# Reading a nanobody interface with a DUF2945 protein

The starting design was a 125-residue nanobody modelled against the strands of a DUF2945 domain-containing protein from Pseudomonadota. Every structure and outcome here was computed, with nothing measured in a laboratory.

Target: MADFKQREWIKWKWGDNWAKGQITRKYQETVTRKLQGSEVTRKGSEKNPAYLIKQEDGSRVLKLHTEIKKA

Starting binder: EVQLVESGGGLVQAGGSLRLFCAASGFTFSDYHMAWLRQAPGKRREWVAYILSKGTSDYADSVRDRFTISRDNAKNTVSLQMNSLKPEDTAIYFCAAWDAEREAVWGRPSSYQHWGQGTQVTVSS

The two are predicted to dock like this:
């Protein structure tokens, strides 16, 4: 499975648009973080890691490998 | 001053049920995620279930559909209902806590902030 590099620009579908950001962390286990006041859980694994992604406005999201693409 | 005290462990026959309790004190309980972990003889401590500060829960695959975690914020307790017990469930069971403002990686026992002393569960065949 292709891996994404730290600080690589990636994108994901958000409504009818694409959002983008840079990867700051990779998790190969189930991870929970509080992001923008909400508790967000992603079930990361070796084959489908979870990534913490920082957007240009400083906000962060948590996405699985299968939810993102190279920008 | 932080204390987590487990109770409810014991000896039970395979196929039986047991309910564990964990009483928490010394911190604002509603601000913490809670989890149960277990350590079988000769094995590493592994997570069993977690319940987030806001109530969402999940389970390791080996116990899914047999175990139920719940919390009571009014009583500062977390419990683990264990049904259809197997000899493989024999272990010391630990209650643990993780501040909800911190990142939580559920598979890493070294990252939990507070631990109980554990309660023994033994499942005979």
């Amino acid at each position: 499975m292709a891996d994404f590099k730290q600080r690589e620009w990636i994108k994901w579908k958000w409504g009818d648009n694409w959002a983008k950001g840079q990867i700051t962390r990779k998790y190969q286990e189930t991870v929970t973080r509080k992001l923008q006041g909400s508790e967000v859980t992603r079930k990361g694994s070796e084959k489908n890691p979870a990534y913490l992604i920082k957007q240009e406005d400083g906000s962060r999201v948590l996405k699985l490998h299968t939810e993102i693409k190279k920008a | 001053e932080v204390q987590l005290v487990e109770s409810g462990g014991g000896l039970v026959q395979a196929g039986g049920s047991l309910r564990l309790f964990c009483a928490a004190s010394g911190f604002t309980f509603s601000d913490y995620h809670m989890a149960w972990l277990r350590q079988a003889p000769g094995k590493r401590r592994e997570w069993v279930a977690y319940i987030l500060s806001k109530g969402t829960s999940d389970y390791a695959d080996s116990v899914r559909d047999r175990f139920t975690i719940s919390r009571d914020n009014a009583k500062n307790t977390v419990s683990l209902q264990m049904n259809s017990l197997k000899p493989e469930d024999t272990a010391i069971y630990f209650c643990a806590a993780w501040d909800a403002e911190r990142e939580a990686v559920w598979g890493r026992p070294s990252s939990y902030q507070h631990w109980g002393q554990g309660t023994q569960v033994t499942v005979s065949s």

Numbering runs sequentially along each chain, without an antibody scheme. The binder's CDR3 loop lay along a target strand, pairing backbones with target T30 and T32, with salt bridges on either side. CDR1 and CDR2 gathered around target E39, and CDR2 also reached target K43. Each trial began from the best design so far, called the parent.

## 1. Y50→G

The complex bearing Y50→G was predicted to be looser than the parent's. This CDR2 tyrosine had only grazed target T30 and T41, yet the variant could not be placed reliably. The ring may have supported neighbouring binder residues, which glycine cannot do.

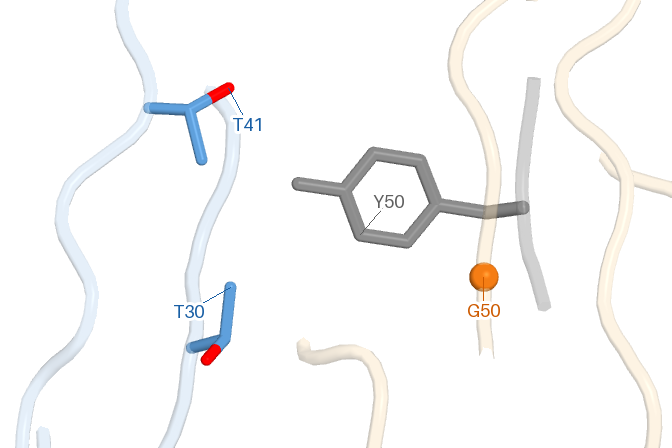
Y50→G beside target T30 and T41, with the old side chain gray, the new one orange and target residues blue. Dashes in these pictures mark polar contacts in a single prediction; the text goes by what most predictions agree on, which may be fewer bonds.

## 2. D58→N

With D58→N, the binder ranked below the parent in predicted binding. The CDR2 aspartate had formed a salt bridge with target K43, and the variant's position was uncertain. Asparagine is similar in shape but neutral, which suggests that the charge mattered.

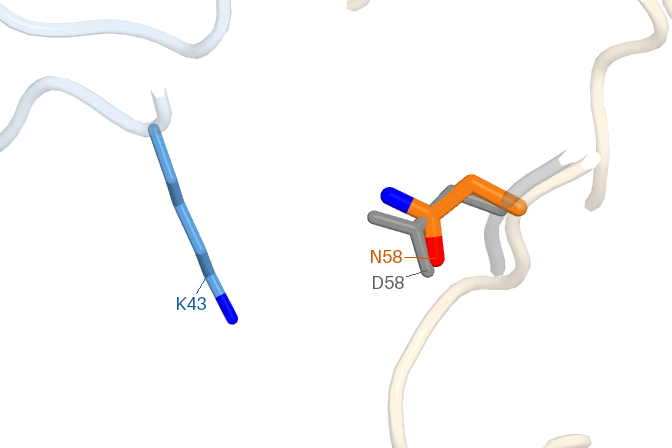
D58→N beside target K43.

## 3. R108→H

The computed effect of R108→H on binding was negative. The CDR3 arginine had paired with E29 in a target loop. Histidine gave no dependable arrangement, probably because it is shorter and mostly uncharged at neutral pH.

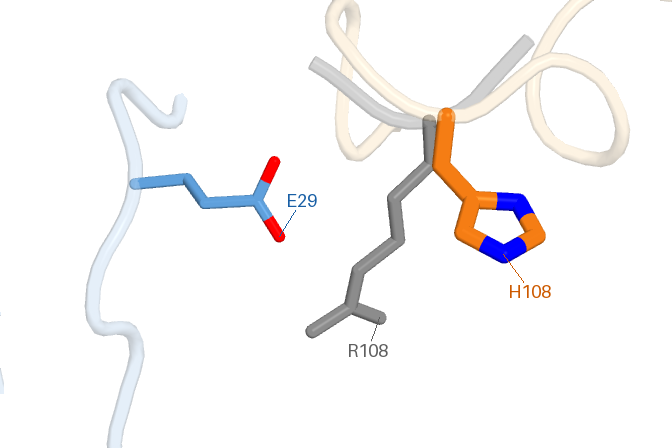
R108→H laid onto the parent's pose, with target E29.

## 4. S53→Y/E103→Q

S53→Y/E103→Q gave a complex expected to be looser than the parent's, with no clear binding mode. Binder S53 had hydrogen-bonded to target E39, while binder E103 had bridged target R25 and R33 and hydrogen-bonded to Y27. Crowding by tyrosine or the lost charge could have been responsible, but neither mutation was tried alone.

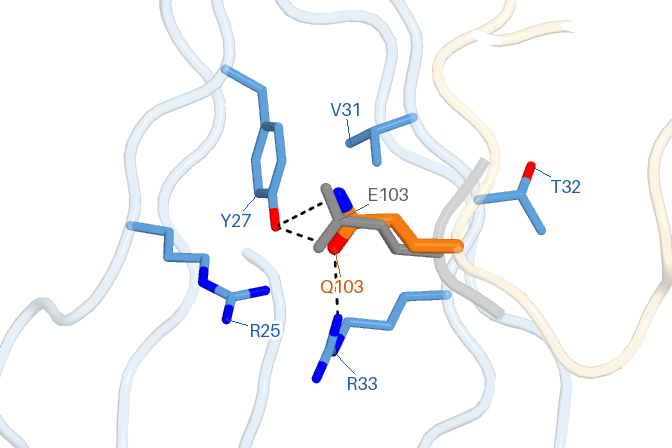
E103→Q among target R25, Y27, V31, T32 and R33.

## 5. S53→T

With S53→T, the binder ranked alongside the parent in predicted binding. Threonine kept a hydroxyl and the hydrogen bond to target E39. It also packed against that glutamate, while binder K54 stopped doing so, perhaps an even trade. The parent stayed unchanged.

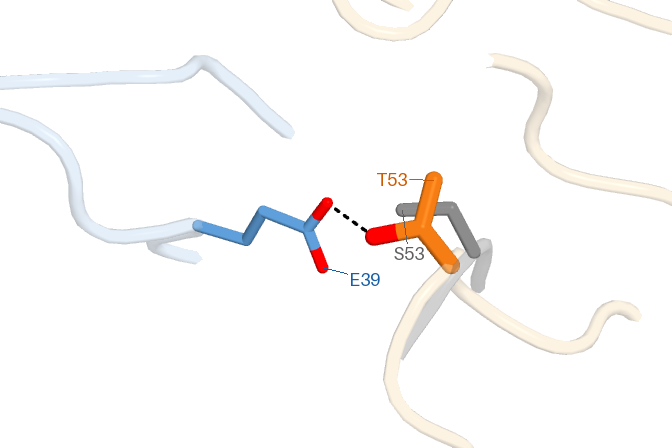
S53→T beside target E39.

## 6. K54→G/R108→E

K54→G/R108→E was computed to weaken binding. Binder K54 had rested against target E39 and binder R108 had bridged target E29, whereas the variant had no trustworthy placement. Removing two positive charges near glutamates, and making one negative, plausibly spoiled the electrostatic match, though each mutation's share is unknown.

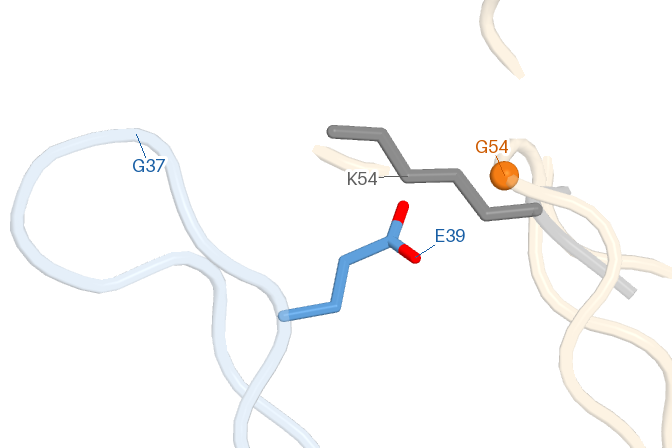
K54→G near target G37 and E39.

## 7. R108→G

The complex bearing R108→G was modelled as looser than the parent's, and its geometry was uncertain. Glycine has no side chain to reach target E29. As with histidine and glutamate here, the result was consistent with a need for a long, positive side chain.

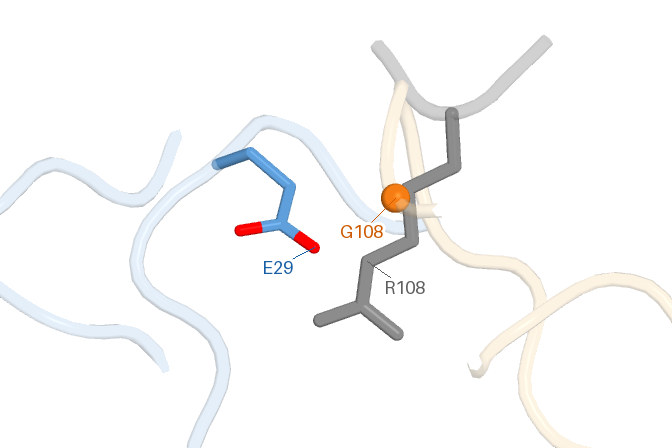
R108→G beside target E29.

## 8. H33→N

With H33→N, the binder fell below the parent in predicted binding. The CDR1 histidine had leaned on target E39, and the variant found no convincing fit. Asparagine is also polar but may have been too small to replace the ring.

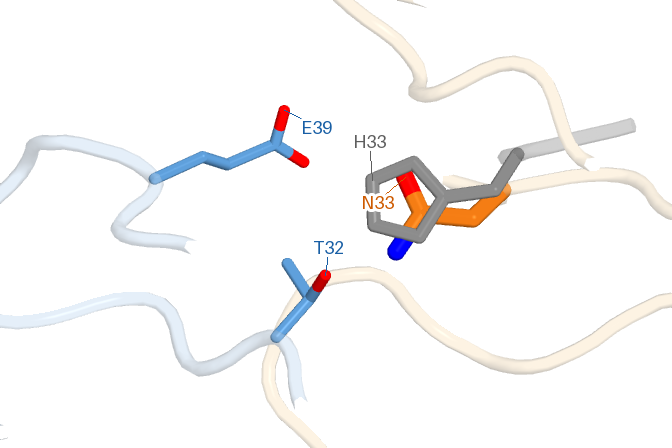
H33→N near target T32 and E39.

## 9. S53→T/V105→I

The computed effect of S53→T/V105→I on binding was positive. Binder T53 again took over the packing against target E39 from K54. In CDR3, I105 touched target Y27 and E29, as valine had. Since S53→T alone was neutral, isoleucine probably supplied the gain, perhaps by filling the same space more snugly. Both mutations were carried forward.

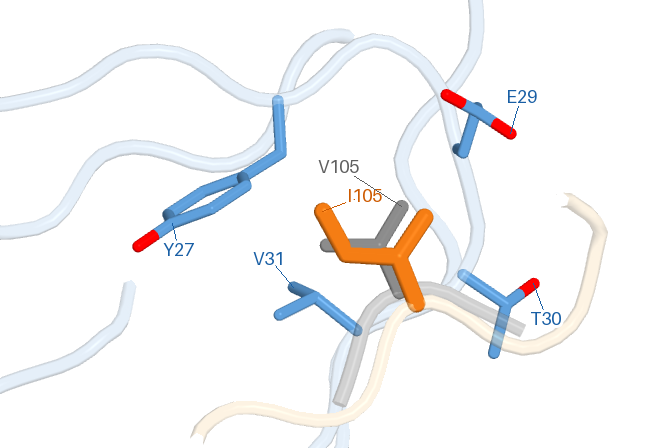
V105→I among target Y27, E29, T30 and V31.

## 10. A104→Y

The complex bearing A104→Y was predicted to be far looser than the parent's. Alanine had made a backbone hydrogen bond with target T32, and the variant could not be positioned reliably. Tyrosine has the same backbone groups, so its bulk probably obstructed the close approach that pairing requires.

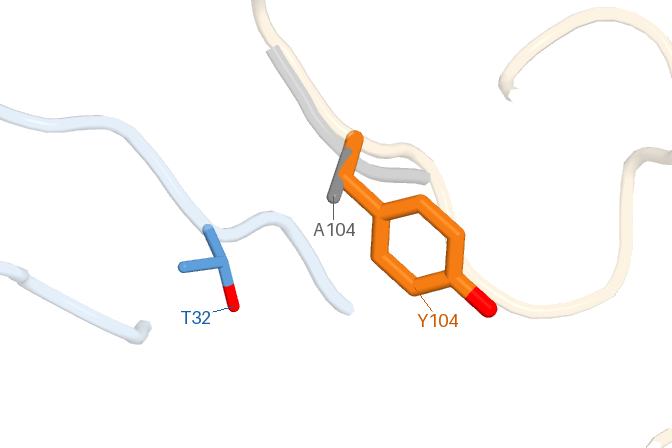
A104→Y beside target T32.

## 11. W106→N

With W106→N, the binder ranked far below the parent in predicted binding. This CDR3 tryptophan had paired backbones with target T30, covered T30 and T32, and hydrogen-bonded to T32. The variant had no settled placement. Asparagine can form hydrogen bonds, but presumably could not replace the ring's broad surface.

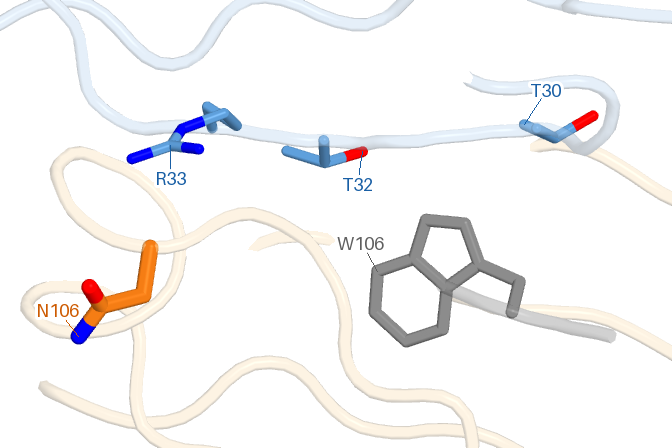
W106→N laid onto the parent's pose, with target T30, T32 and R33.

## 12. L52→F

The computed effect of L52→F on binding was strongly negative. The CDR2 leucine had nestled against target T32 and E39, while phenylalanine yielded no reliable complex. Both are hydrophobic, so the larger, rigid ring was likely a poor fit.

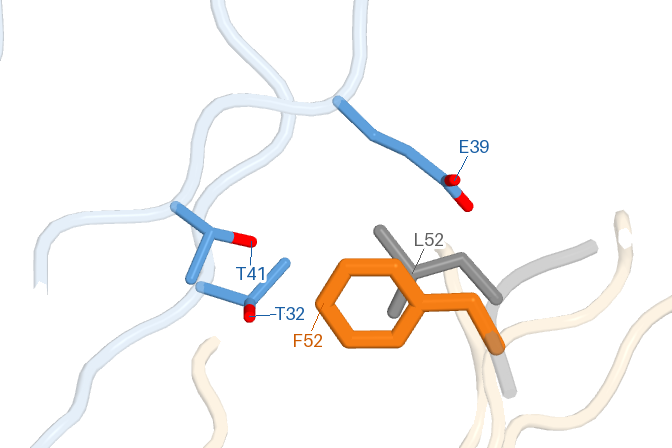
L52→F near target T32, E39 and T41.

## 13. W98→V

The complex bearing W98→V was predicted to be far tighter than the parent's. Neither residue at this CDR3 position touched the target consistently, and binder E103 even lost its packing against target Y27, so the contacts do not explain the gain. A smaller side chain may have let the loop settle more favorably. This variant became the parent.

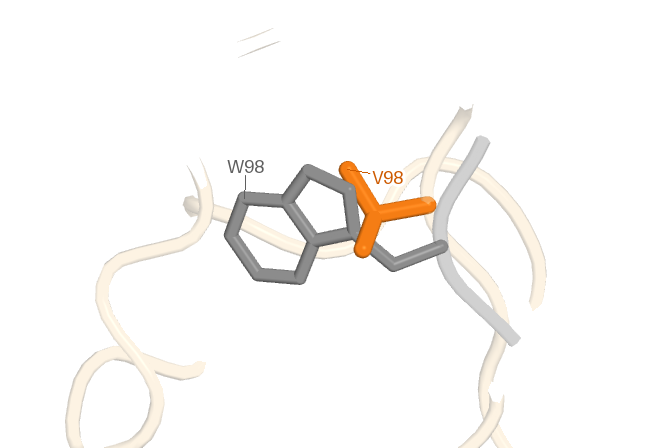
W98→V, with no target residue close enough to be drawn.

## 14. I105→P/G107→R

With I105→P/G107→R, the binder ranked far below the parent in predicted binding and lacked a credible placement. In the parent, I105 lay against target Y27, E29 and now V31, while G107 only brushed E29. Proline restricts the backbone, and arginine adds bulk where glycine allowed a tight turn, so either could have distorted CDR3.

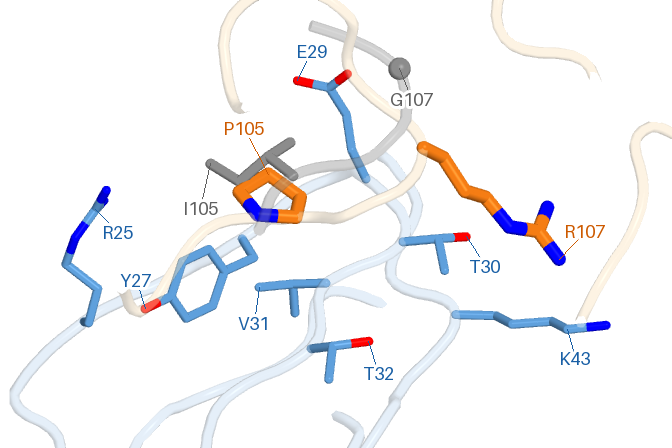
I105→P/G107→R laid onto the parent's pose, with target residues including Y27, E29, T30 and V31.

## 15. E101→R

E101→R was computed to weaken binding greatly. The CDR3 glutamate had packed against target K34 and formed a salt bridge with it. The variant's contacts could not be established, but reversing the charge likely turned attraction into repulsion.

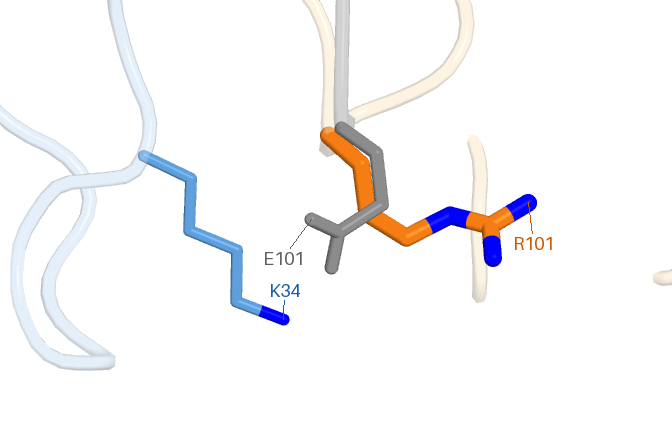
E101→R laid onto the parent's pose, with target K34.

## 16. D58→W

D58→W gave a complex expected to be far looser than the parent's, with no well-defined arrangement. Like asparagine, tryptophan cannot form the salt bridge with target K43, which again pointed to charge. Its bulk may also have interfered.

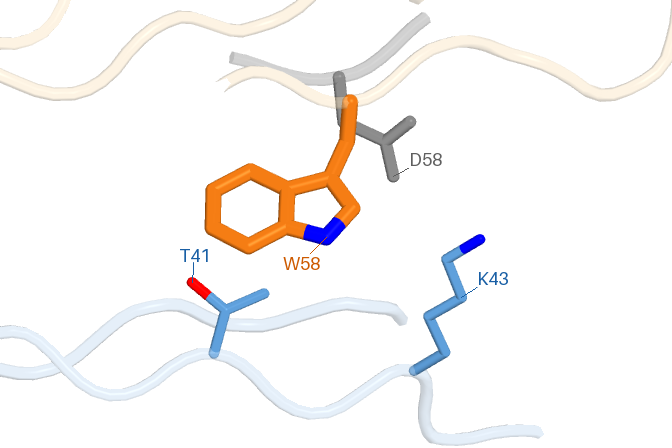
D58→W near target T41 and K43.

## 17. I105→V/W106→V

With I105→V/W106→V, the binder ranked far below the parent in predicted binding. Binder V105 kept isoleucine's partners. Binder V106 kept the backbone bond and packing with target T30 but lost tryptophan's contacts with T32. In CDR2, L52 no longer packed against target T32 or E39, nor T53 against E39. New packing of binder E103 against target Y27 and V31 evidently did not compensate. Losing the ring may have loosened the interface more widely, though earlier trials suggest both mutations could have contributed.

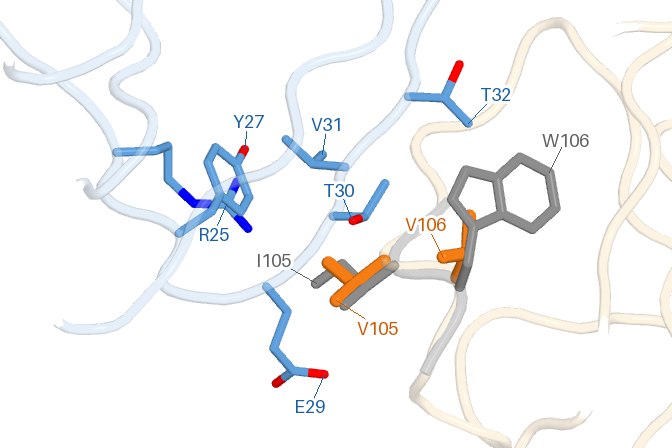
I105→V/W106→V among target R25, Y27, E29, T30, V31 and T32.

## What this target wants from a binder

The best design came from trial 13 and carried S53→T/W98→V/V105→I. It ranked far above the start in predicted binding, and its interface was modelled with moderate confidence.

Final binder: EVQLVESGGGLVQAGGSLRLFCAASGFTFSDYHMAWLRQAPGKRREWVAYILTKGTSDYADSVRDRFTISRDNAKNTVSLQMNSLKPEDTAIYFCAAVDAEREAIWGRPSSYQHWGQGTQVTVSS

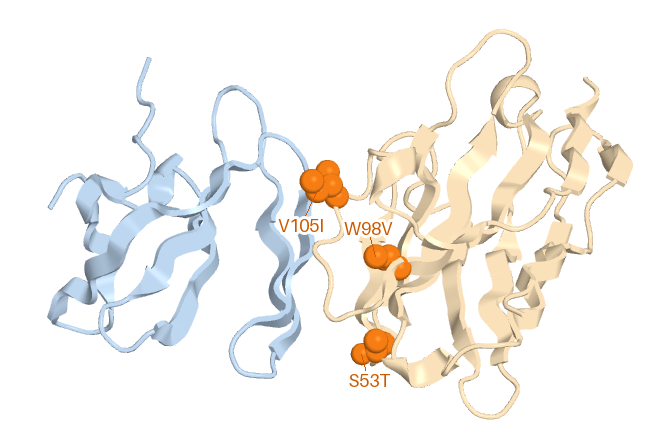
The whole final complex, with the target pale blue, the binder pale orange, and binder side chains T53, V98 and I105 as orange spheres.

The predictions favor a CDR3 whose backbone pairs with target T30 and T32, with a small residue at binder position 104, isoleucine at 105 and tryptophan at 106. Around target E39, they favor histidine at binder position 33, leucine at 52 and a small hydroxyl-bearing residue at 53. They also favor complementary charges: binder D58 with target K43, E101 with K34, R108 with E29 and, less certainly, E103 with R25 and R33.

Positions with little direct contact count too, with valine preferred over tryptophan at binder position 98 and tyrosine over glycine at 50. The predictions argue against neutralizing or reversing the paired charges, putting aromatic rings at 52 or 104, and shrinking the side chain at 106.